Minibinder design against AmmeMemoRadiSam system protein A

The target is AmmeMemoRadiSam system protein A from an Anaerolineales bacterium, and the sequence shown may be one domain of it.

Target sequence: MHEEEGRLTEAAGRILVDVARRSLEAFVRHQTFYEPAQTDLPAAVSRPGATFVTLTQWGELRGCIGTVQAYRDLVSDVAQNAVAAASRDPRFVPVAVEELKSIRLSVSVLTPPKKLIYTDYEDLLARLRPEVDGVVLSWQARRSLLLPQVWERIADPAQFLRSLCLKGHIPEKELRVVPPTVTVSTFQAQHFYEEGYLEPGGKAPTTSRPGK

The binder is a largely helical protein of 93 residues.

Starting binder sequence: MTIDEIVALVFDYLNSFGDFLLFSDFLDFDFIDKMAEKAKSPEEFMDYLRENFEEQRKKRRSSGSSSSSELEFFERFFEQFFEYLEDRFELQQ

Here is the predicted structure of the unmutated complex.
């Protein structure tokens, strides 16, 4: 039996990584925006999607920008996020041309968020799957998201939810209201890595992992 | 575009940083909530956000407590923040 929820083939993932690299190179070197020809792309990368592009340099984070809610096709989203990670992450100065050889990138493709039905706080804690689930909280007009990889830094589900509340300026007490006032959605990420990519912390990634 | 939608865009921007967990040093969420209640139009709400940014910019420059790199980070953050909001506000036109 086959899972059909927007999973990409490895070949499609390599296309996205190549698009990210070409976009990064074009912008950093020439201040131009790379536009891949749509006629050469598989349909899977021409559909709407949300991605994050992560740049590392010698195993240290160099930029990470992404899309919360899909509004453009996957390939365009990757191209724009690669440029944003290099030039519009305020934690870092813009990437310089001489850094390009030492920068490696990854592309994370998010599955559409799926509402998680829960009855109370203890049920919510029990349903979250560390290292598998990315989580979106929604409360009134507020929304916050943490990627599945954040579980490596925050393994306790209660603390993971507390961080989401802080990030989204959502009163933590709202997690305990019954019936629930906070909408929780979960998603997963497919990760595609450029050759030689090291995750932040200097570790080589594993290939073809759900939620990683 | 409604004020609630602008507030949602604020949070979408904050979430675009995949592993950046806290923004409390850069945005005053109590101020945002108060101005969202006070504003009579989306345009007025955007004006309140800009005025608050300029007030904080002046305070940081005049106090002398912020380093050059902290001030540069603050200005990059808010320039990109308003660019993000304005681009998305225009998409709603």
């Amino acid at each position: 039996m086959h899972e059909e929820e927007g999973r990409l083939t490895e070949a499609a993932g390599r296309i996205l990584v190549d698009v990210a690299r070409r976009s990064l190179e074009a912008f950093v070197r020439h201040q131009t925006f790379y536009e891949p020809a749509q006629t050469d792309l598989p349909a899977a990368v021409s559909r709407p999607g949300a991605t994050f592009v992560t740049l590392t340099q010698w195993g240290e984070l160099r930029g990470c920008i992404g899309t919360v809610q899909a509004y453009r096709d996957l390939v365009s989203d990757v191209a724009q996020n690669a440029v944003a990670a290099a030039s519009r992450d305020p934690r870092f100065v813009p990437v310089a041309v001489e850094e390009l050889k030492s920068i490696r990138l990854s592309v994370s493709v998010l599955t559409p968020p799926k509402k998680l039905i829960y009855t109370d706080y203890e049920d919510l804690l029990a349903r979250l799957r560390p290292e598998v689930d990315g989580v979106v909280l929604s409360w009134q007009a507020r929304r916050s998201l943490l990627l599945p990889q954040v579980w490596e830094r925050i393994a306790d589900p209660a603390q993971f939810l507390r961080s989401l509340c802080l990030k989204g300026h959502i009163p933590e007490k709202e997690l305990r209201v019954v019936p629930p006032t906070v909408t929780v959605s979960t998603f997963q990420a497919q990760h595609f890595y450029e050759e030689g990519y090291l995750e932040p912390g200097g570790k080589a990634p594993t290939t073809s992992r759900p939620g990683k | 575009m409604t004020i609630d939608e602008i507030v949602a865009l604020v949070f979408d921007y904050l979430n675009s940083f995949g592993d950046f967990l806290l923004f409390s040093d850069f945005l005053d969420f109590d101020f945002i909530d108060k101005m969202a209640e006070k504003a009579k139009s989306p345009e007025e709400f955007m004006d309140y956000l800009r005025e608050n940014f300029e007030e904080q910019r002046k305070k940081r420059r005049s106090s002398g407590s912020s380093s050059s790199s902290e001030l540069e980070f603050f200005e990059r953050f808010f320039e990109q923040f308003f660019e993000y909001l304005e681009d998305r506000f225009e998409l709603q036109q």

The site on the target includes strand segments at Cys64 to Gly66 and Arg142 to Leu145, a loop around Pro90, and a helix end at Lys167 and Gly168, followed by His169. Arginines and a lysine give it considerable positive charge.

All structures and binding outcomes here are computed from models, not measured. Each mutant is built on the current lead, the best design up to that point, and compared with it.

1. What does N15H+F17E do to the starting design? Binder Asn15, in the first helix, rests against target Val68, Ser144 and Leu145, and hydrogen-bonds to Lys167 and the backbone of Arg143 and Leu145. Binder Phe17, in the following loop, touches target Ile65, Asp89 and Pro90. The mutant is computed to be strongly unfavorable and is set aside. It has no reliably modelled binding position, so its contacts are unknown. Histidine may fail to reproduce the amide's hydrogen bonds, and glutamate would bring charge to a mostly nonpolar patch beside an aspartate.

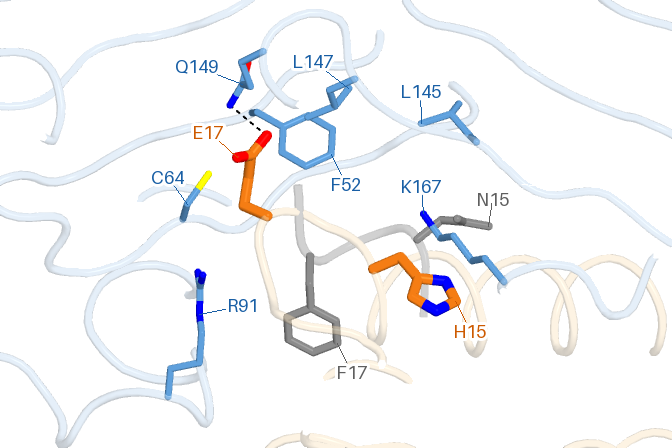
N15H+F17E near target Phe52, Cys64, Leu145 and Lys167, with old side chains gray, new ones orange and target residues blue. Throughout, dashed lines are the polar contacts of just the one model drawn; the text follows the consensus of the predictions, so the two can differ.

2. How does G18F+D19W fare in the same binder loop? Gly18 only grazes target Phe52, Leu147 and Val150, while Asp19 forms a salt bridge with target Arg153. The pair is computed to be highly unfavorable, so the starting design stays. The model cannot place this mutant with confidence. Two bulky rings may be hard to fit into the loop, and tryptophan cannot keep the salt bridge.

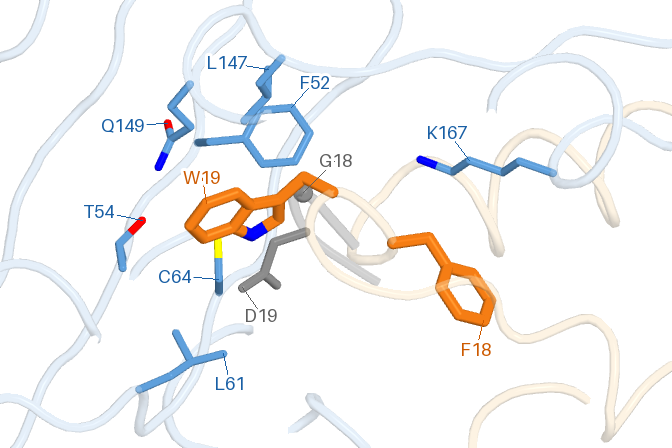
G18F+D19W near target Phe52, Leu61, Cys64 and Leu147.

3. What follows from N15K+G18L? Binder Asn15 holds the hydrogen bonds to the target strand and Lys167, and binder Gly18 makes only faint contact. This combination is computed to be very unfavorable too, and is dropped. No dependable arrangement of the complex emerges. Lysine lacks the amide's ability to both donate and accept hydrogen bonds, and its charge could repel target Lys167. Both substitutions at position 15 thus cast suspicion on losing asparagine, though neither is tested alone.

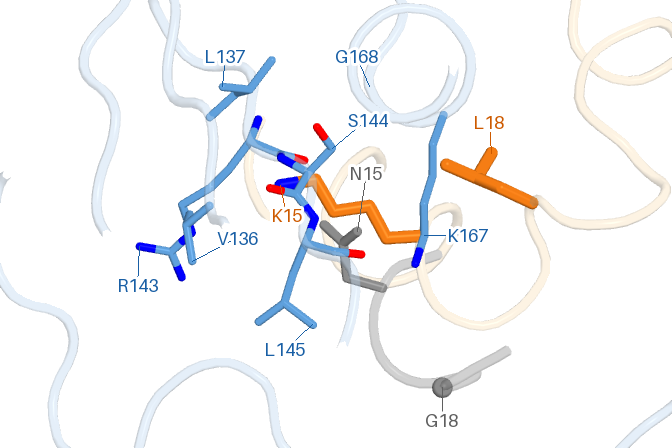
N15K+G18L, laid onto the earlier design's pose, near target Arg143, Ser144, Leu145 and Lys167.

4. What is the effect of F11L+F77T? Binder Phe11, in the first helix, lies against target Arg142, Gly168 and His169, and binder Phe77, in the fifth, touches target Pro90. The changes are computed to be unfavorable by a wide margin and are not kept. Again the binder's placement is uncertain. Smaller side chains probably cover these separate patches less well, but the loss cannot be divided between them.

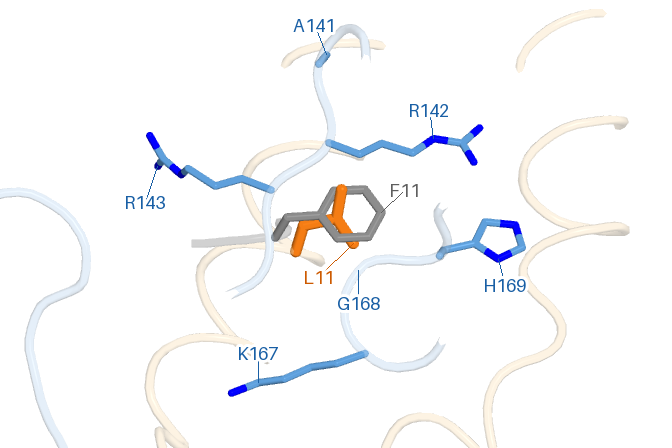
F11L near target Arg142, Gly168 and His169.

5. How does the binder respond to D12R+D19F? Binder Asp12, in the first helix, forms a salt bridge with target Arg143, and binder Asp19 forms another with Arg153. The result is computed to be strongly unfavorable, leaving the starting design in the lead. There is no trustworthy complex to inspect. Removing two acids and adding an arginine plausibly spoils the charge match with this basic surface.

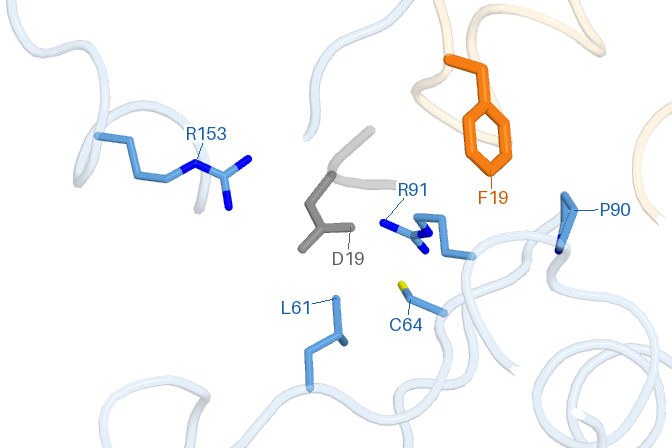
D19F, laid onto the earlier design's pose, near target Pro90, Arg91 and Arg153.

6. What happens with A8S+Q80F? Binder Ala8, in the first helix, just brushes target Ala141, and binder Gln80, in the fifth, rests on target Arg88. This mutant is computed to be favorable and becomes the current lead. Ser8 hydrogen-bonds to target Arg143, and Phe80 spreads across Arg88, Asp89 and Pro90, while binder Phe17 loses its contact with Asp89. The added hydrogen bond, the ring's broader coverage, or both could account for the gain.

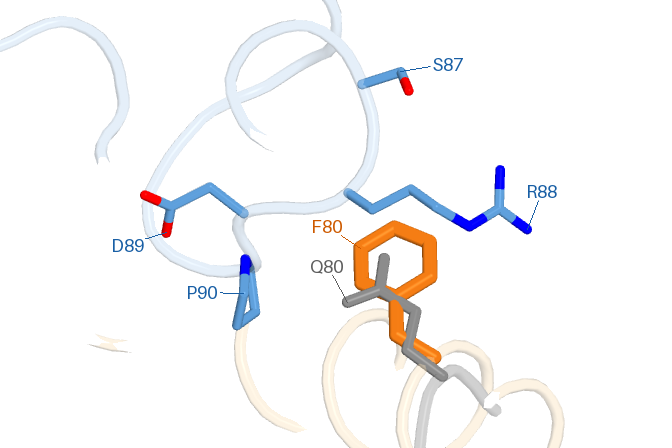
Q80F beside target Ser87, Arg88, Asp89 and Pro90.

7. Where does F77M+F80Y leave the design? In the fifth helix, binder Phe77 touches target Pro90, and binder Phe80 covers Arg88 through Pro90. The pair is computed to be roughly neutral, and the lead keeps both phenylalanines. Met77 still reaches Pro90, while Tyr80 retains the ring contacts and adds a hydrogen bond to the backbone of target Ser87. A sizable nonpolar side chain seems sufficient at position 77, and the extra bond brings no evident net gain.

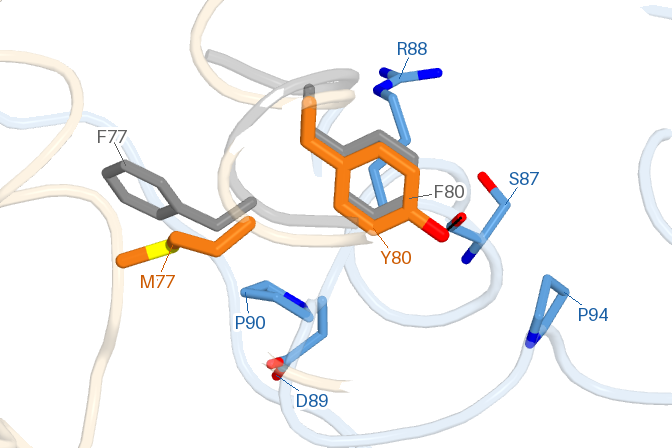
F77M+F80Y beside target Ser87, Arg88, Asp89 and Pro90.

8. What comes of L21P+F29A? Binder Leu21, in the second helix, has no consistent target contact in the current lead, and binder Phe29, in the third, touches target His169. Computed binding is about unchanged, so neither change is adopted. Pro21 also makes no lasting contact, and Ala29 still meets His169, although the hydrogen bond from binder Ser8 to target Arg143 disappears. Neither that bond nor the ring at position 29 appears essential.

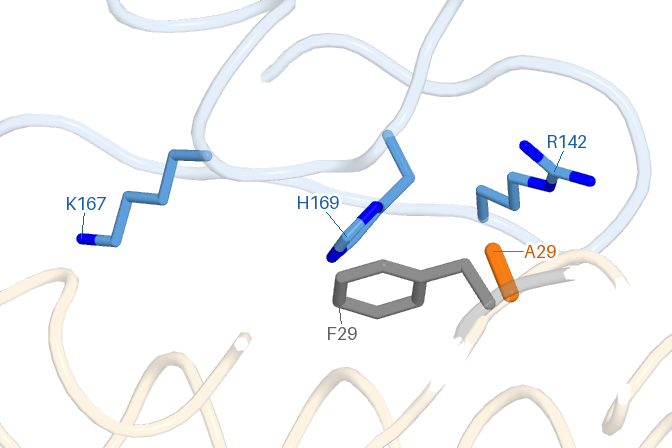
F29A near target Arg142, Lys167 and His169.

9. What does G18E+F73I bring? Binder Gly18 now grazes target Phe52, Leu145, Leu147 and Lys167, and binder Phe73, in the fifth helix, lies on target Pro90 and Arg91. Together the changes are computed to be favorable, and both pass into the new lead. Glu18 rests on target Cys64 and forms a salt bridge with Arg91, while Ile73 preserves the old contacts. Binder Phe20, Leu22 and Phe23 also gain contacts with target Lys167, Arg91 and Pro90, respectively. An acid may suit these basic surroundings and help the loop settle, though isoleucine could contribute. Position 18 evidently has room for a side chain, so the earlier losses there may reflect nonpolar bulk or the accompanying changes.

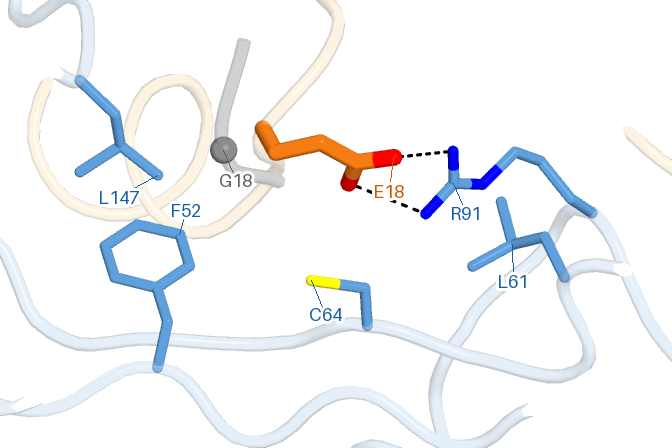
G18E near target Phe52, Cys64, Arg91 and Leu147.

10. How does E43K+F78A compare? Binder Glu43 sits in the fourth helix and Phe78 in the fifth, and neither is in regular contact with the target. The mutant is computed to be favorable and takes over as the current lead. Lys43 and Ala78 make no regular contact either, so the interface does not explain the gain. An effect on the binder's own fold is possible.

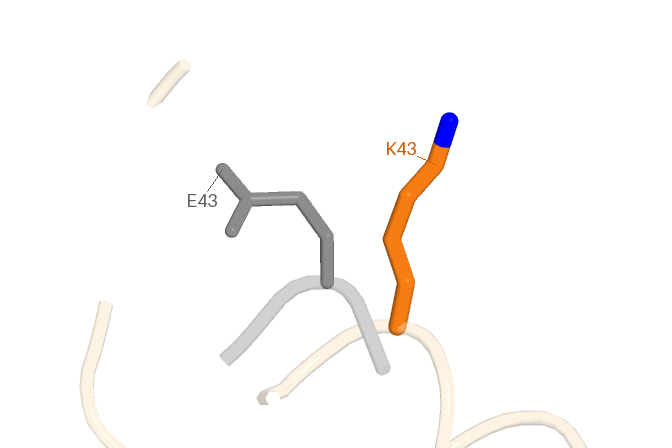
E43K, with no target residue close enough to be drawn.

11. What is the result of D12Y+D33Q? Binder Asp12 forms a salt bridge with target Arg143, and binder Asp33, in the third helix, forms one with Arg142. These changes are computed to be highly unfavorable, and both aspartates stay. Tyr12 touches target Val68 and Gln69 and hydrogen-bonds to Arg143, but Gln33 scarcely reaches Arg142. Binder Phe11 trades contact with His169 for Arg143, binder Val7 leaves Ala141, and binder Glu18 gains a salt bridge with Arg153. The new contacts apparently cannot make up for losing two charge pairs at adjacent arginines.

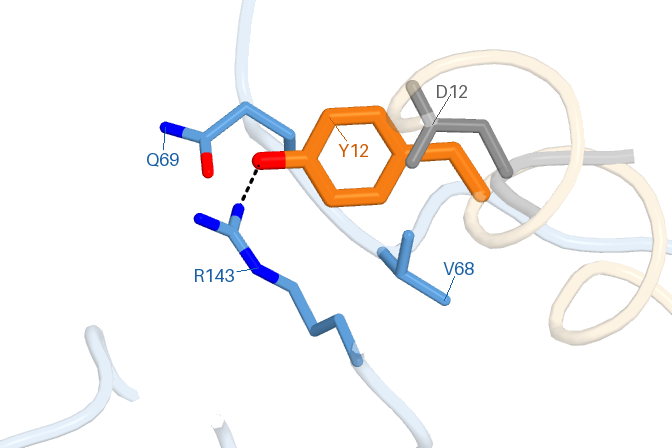
D12Y beside target Val68, Gln69 and Arg143.

12. How does F17I+F29M turn out? Binder Phe17 rests on target Ile65 and Pro90, and binder Phe29 on His169. The mutant is computed to be about level with the current lead, which remains in place. Ile17 keeps both contacts, and Met29 touches Arg142 as well as His169. Among smaller shifts, binder Glu18 gains a backbone hydrogen bond with target Cys64, and binder Ile73 loses Pro90. Nonpolar side chains seem to serve at both changed positions without being aromatic.

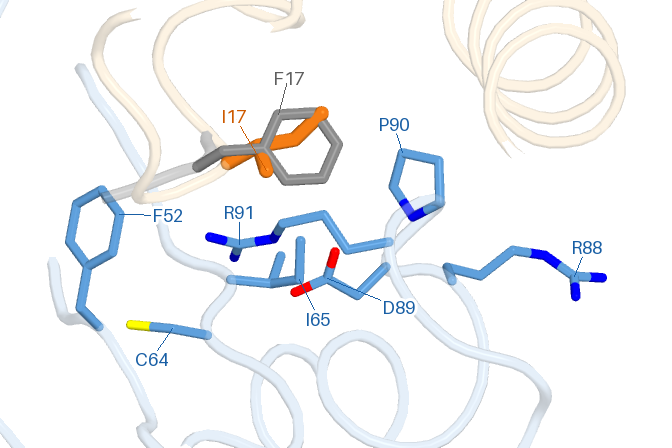
F17I near target Ile65, Asp89 and Pro90.

13. What does F17Y+R76E do? Binder Phe17 touches target Ile65 and Pro90, while binder Arg76, in the fifth helix, lies against Pro90 and hydrogen-bonds to its backbone. The pair is computed to be strongly unfavorable and is discarded. Tyr17 keeps the old contacts and adds Asp89. Glu76 still touches Pro90 but loses the hydrogen bond, and binder Ile73 loses contact with Arg91. Glutamate cannot donate to a backbone carbonyl, which makes it a likely cause, although tyrosine's hydroxyl may also be poorly accommodated.

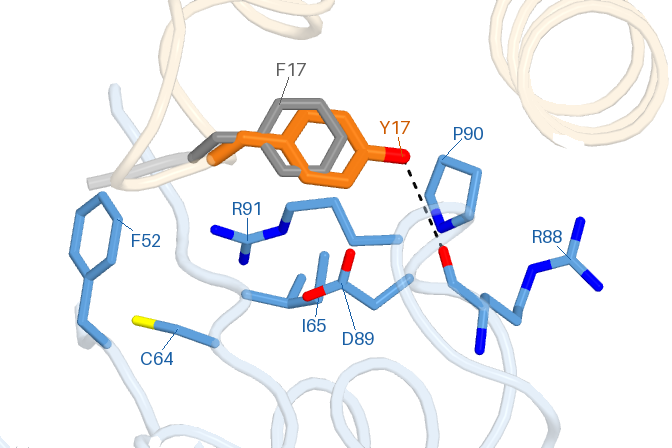
F17Y near target Ile65, Asp89 and Pro90.

14. What about V7I+F17I? Binder Val7, in the first helix, touches target Ala141, and binder Phe17 sits on Ile65 and Pro90. The effect is computed to be essentially neutral, so the lead is unaltered. Both isoleucines retain their predecessors' contacts. Elsewhere, binder Asn15 and Asp19 gain contacts with target Leu145 and Arg91, respectively, and binder Arg76 hydrogen-bonds to the backbone of Phe92. This again suggests that position 17 accepts an aliphatic side chain.

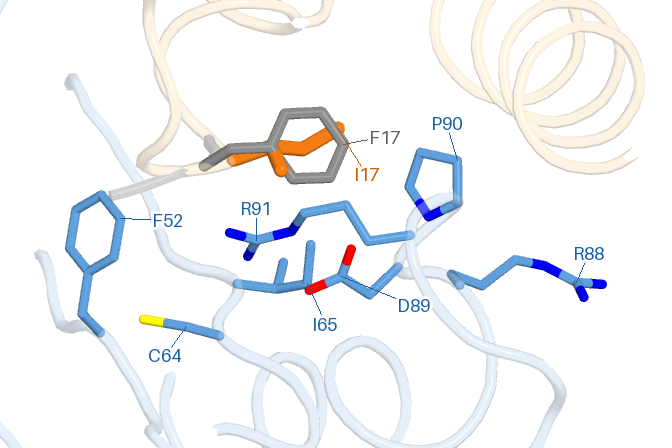
F17I near target Cys64, Ile65 and Pro90.

15. How does V7I+S24D perform? Binder Val7 rests on target Ala141, and binder Ser24, in the second helix, has no persistent target contact. Computed binding hardly moves, and neither change is carried forward. Ile7 stays on Ala141, Asp24 hydrogen-bonds to target His169, and binder Arg76 again bonds to the backbone of Phe92. The new bonds may do little more than replace bonds to water.

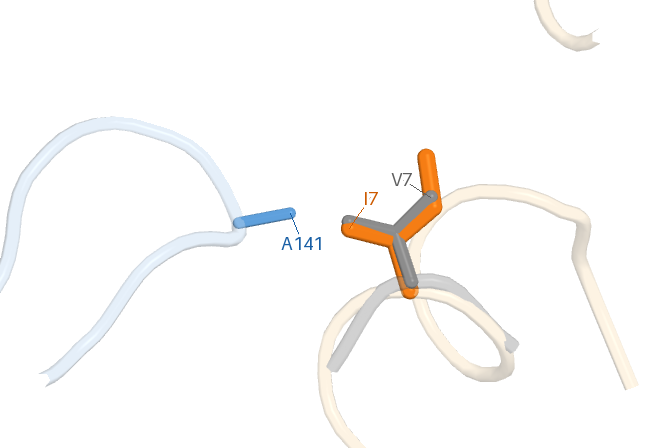
V7I beside target Ala141.

The best design overall is mutant 10, which carries A8S+G18E+E43K+F73I+F78A+Q80F. It is computed to be far more favorable than the start, and its interface is predicted with confidence.

Final binder sequence: MTIDEIVSLVFDYLNSFEDFLLFSDFLDFDFIDKMAEKAKSPKEFMDYLRENFEEQRKKRRSSGSSSSSELEIFERFAEFFFEYLEDRFELQQ

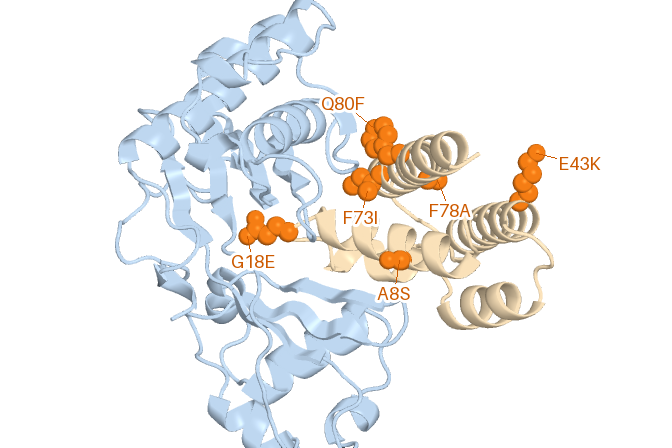
The whole final complex, with the target pale blue, the binder pale orange and side chains that differ from the start shown as orange spheres.

The predictions favor a binder that meets this target's Arg143 and Arg142 with acids, Asp12 and Asp33, and keeps Asn15 for hydrogen bonds to the strand backbone and Lys167. Binder Ser16 adds a backbone bond to target Gly66, and binder Phe11 covers Arg142, Gly168 and His169. Around target Pro90, they favor nonpolar side chains at binder positions 17, 23, 73 and 77, an aromatic ring at 80, and a hydrogen-bond donor such as Arg76. Glutamate is favored at position 18, although the final model shows it resting on Cys64 without the salt bridge. Binder positions 7, 21, 24 and 29 appear tolerant.

The predictions argue against removing the interface aspartates, replacing Asn15, shrinking Phe11 and Phe77 together, putting acids at 17 or 76, or filling positions 18 and 19 with large nonpolar groups. Because every change is tested in a pair, the role of any single residue remains an inference.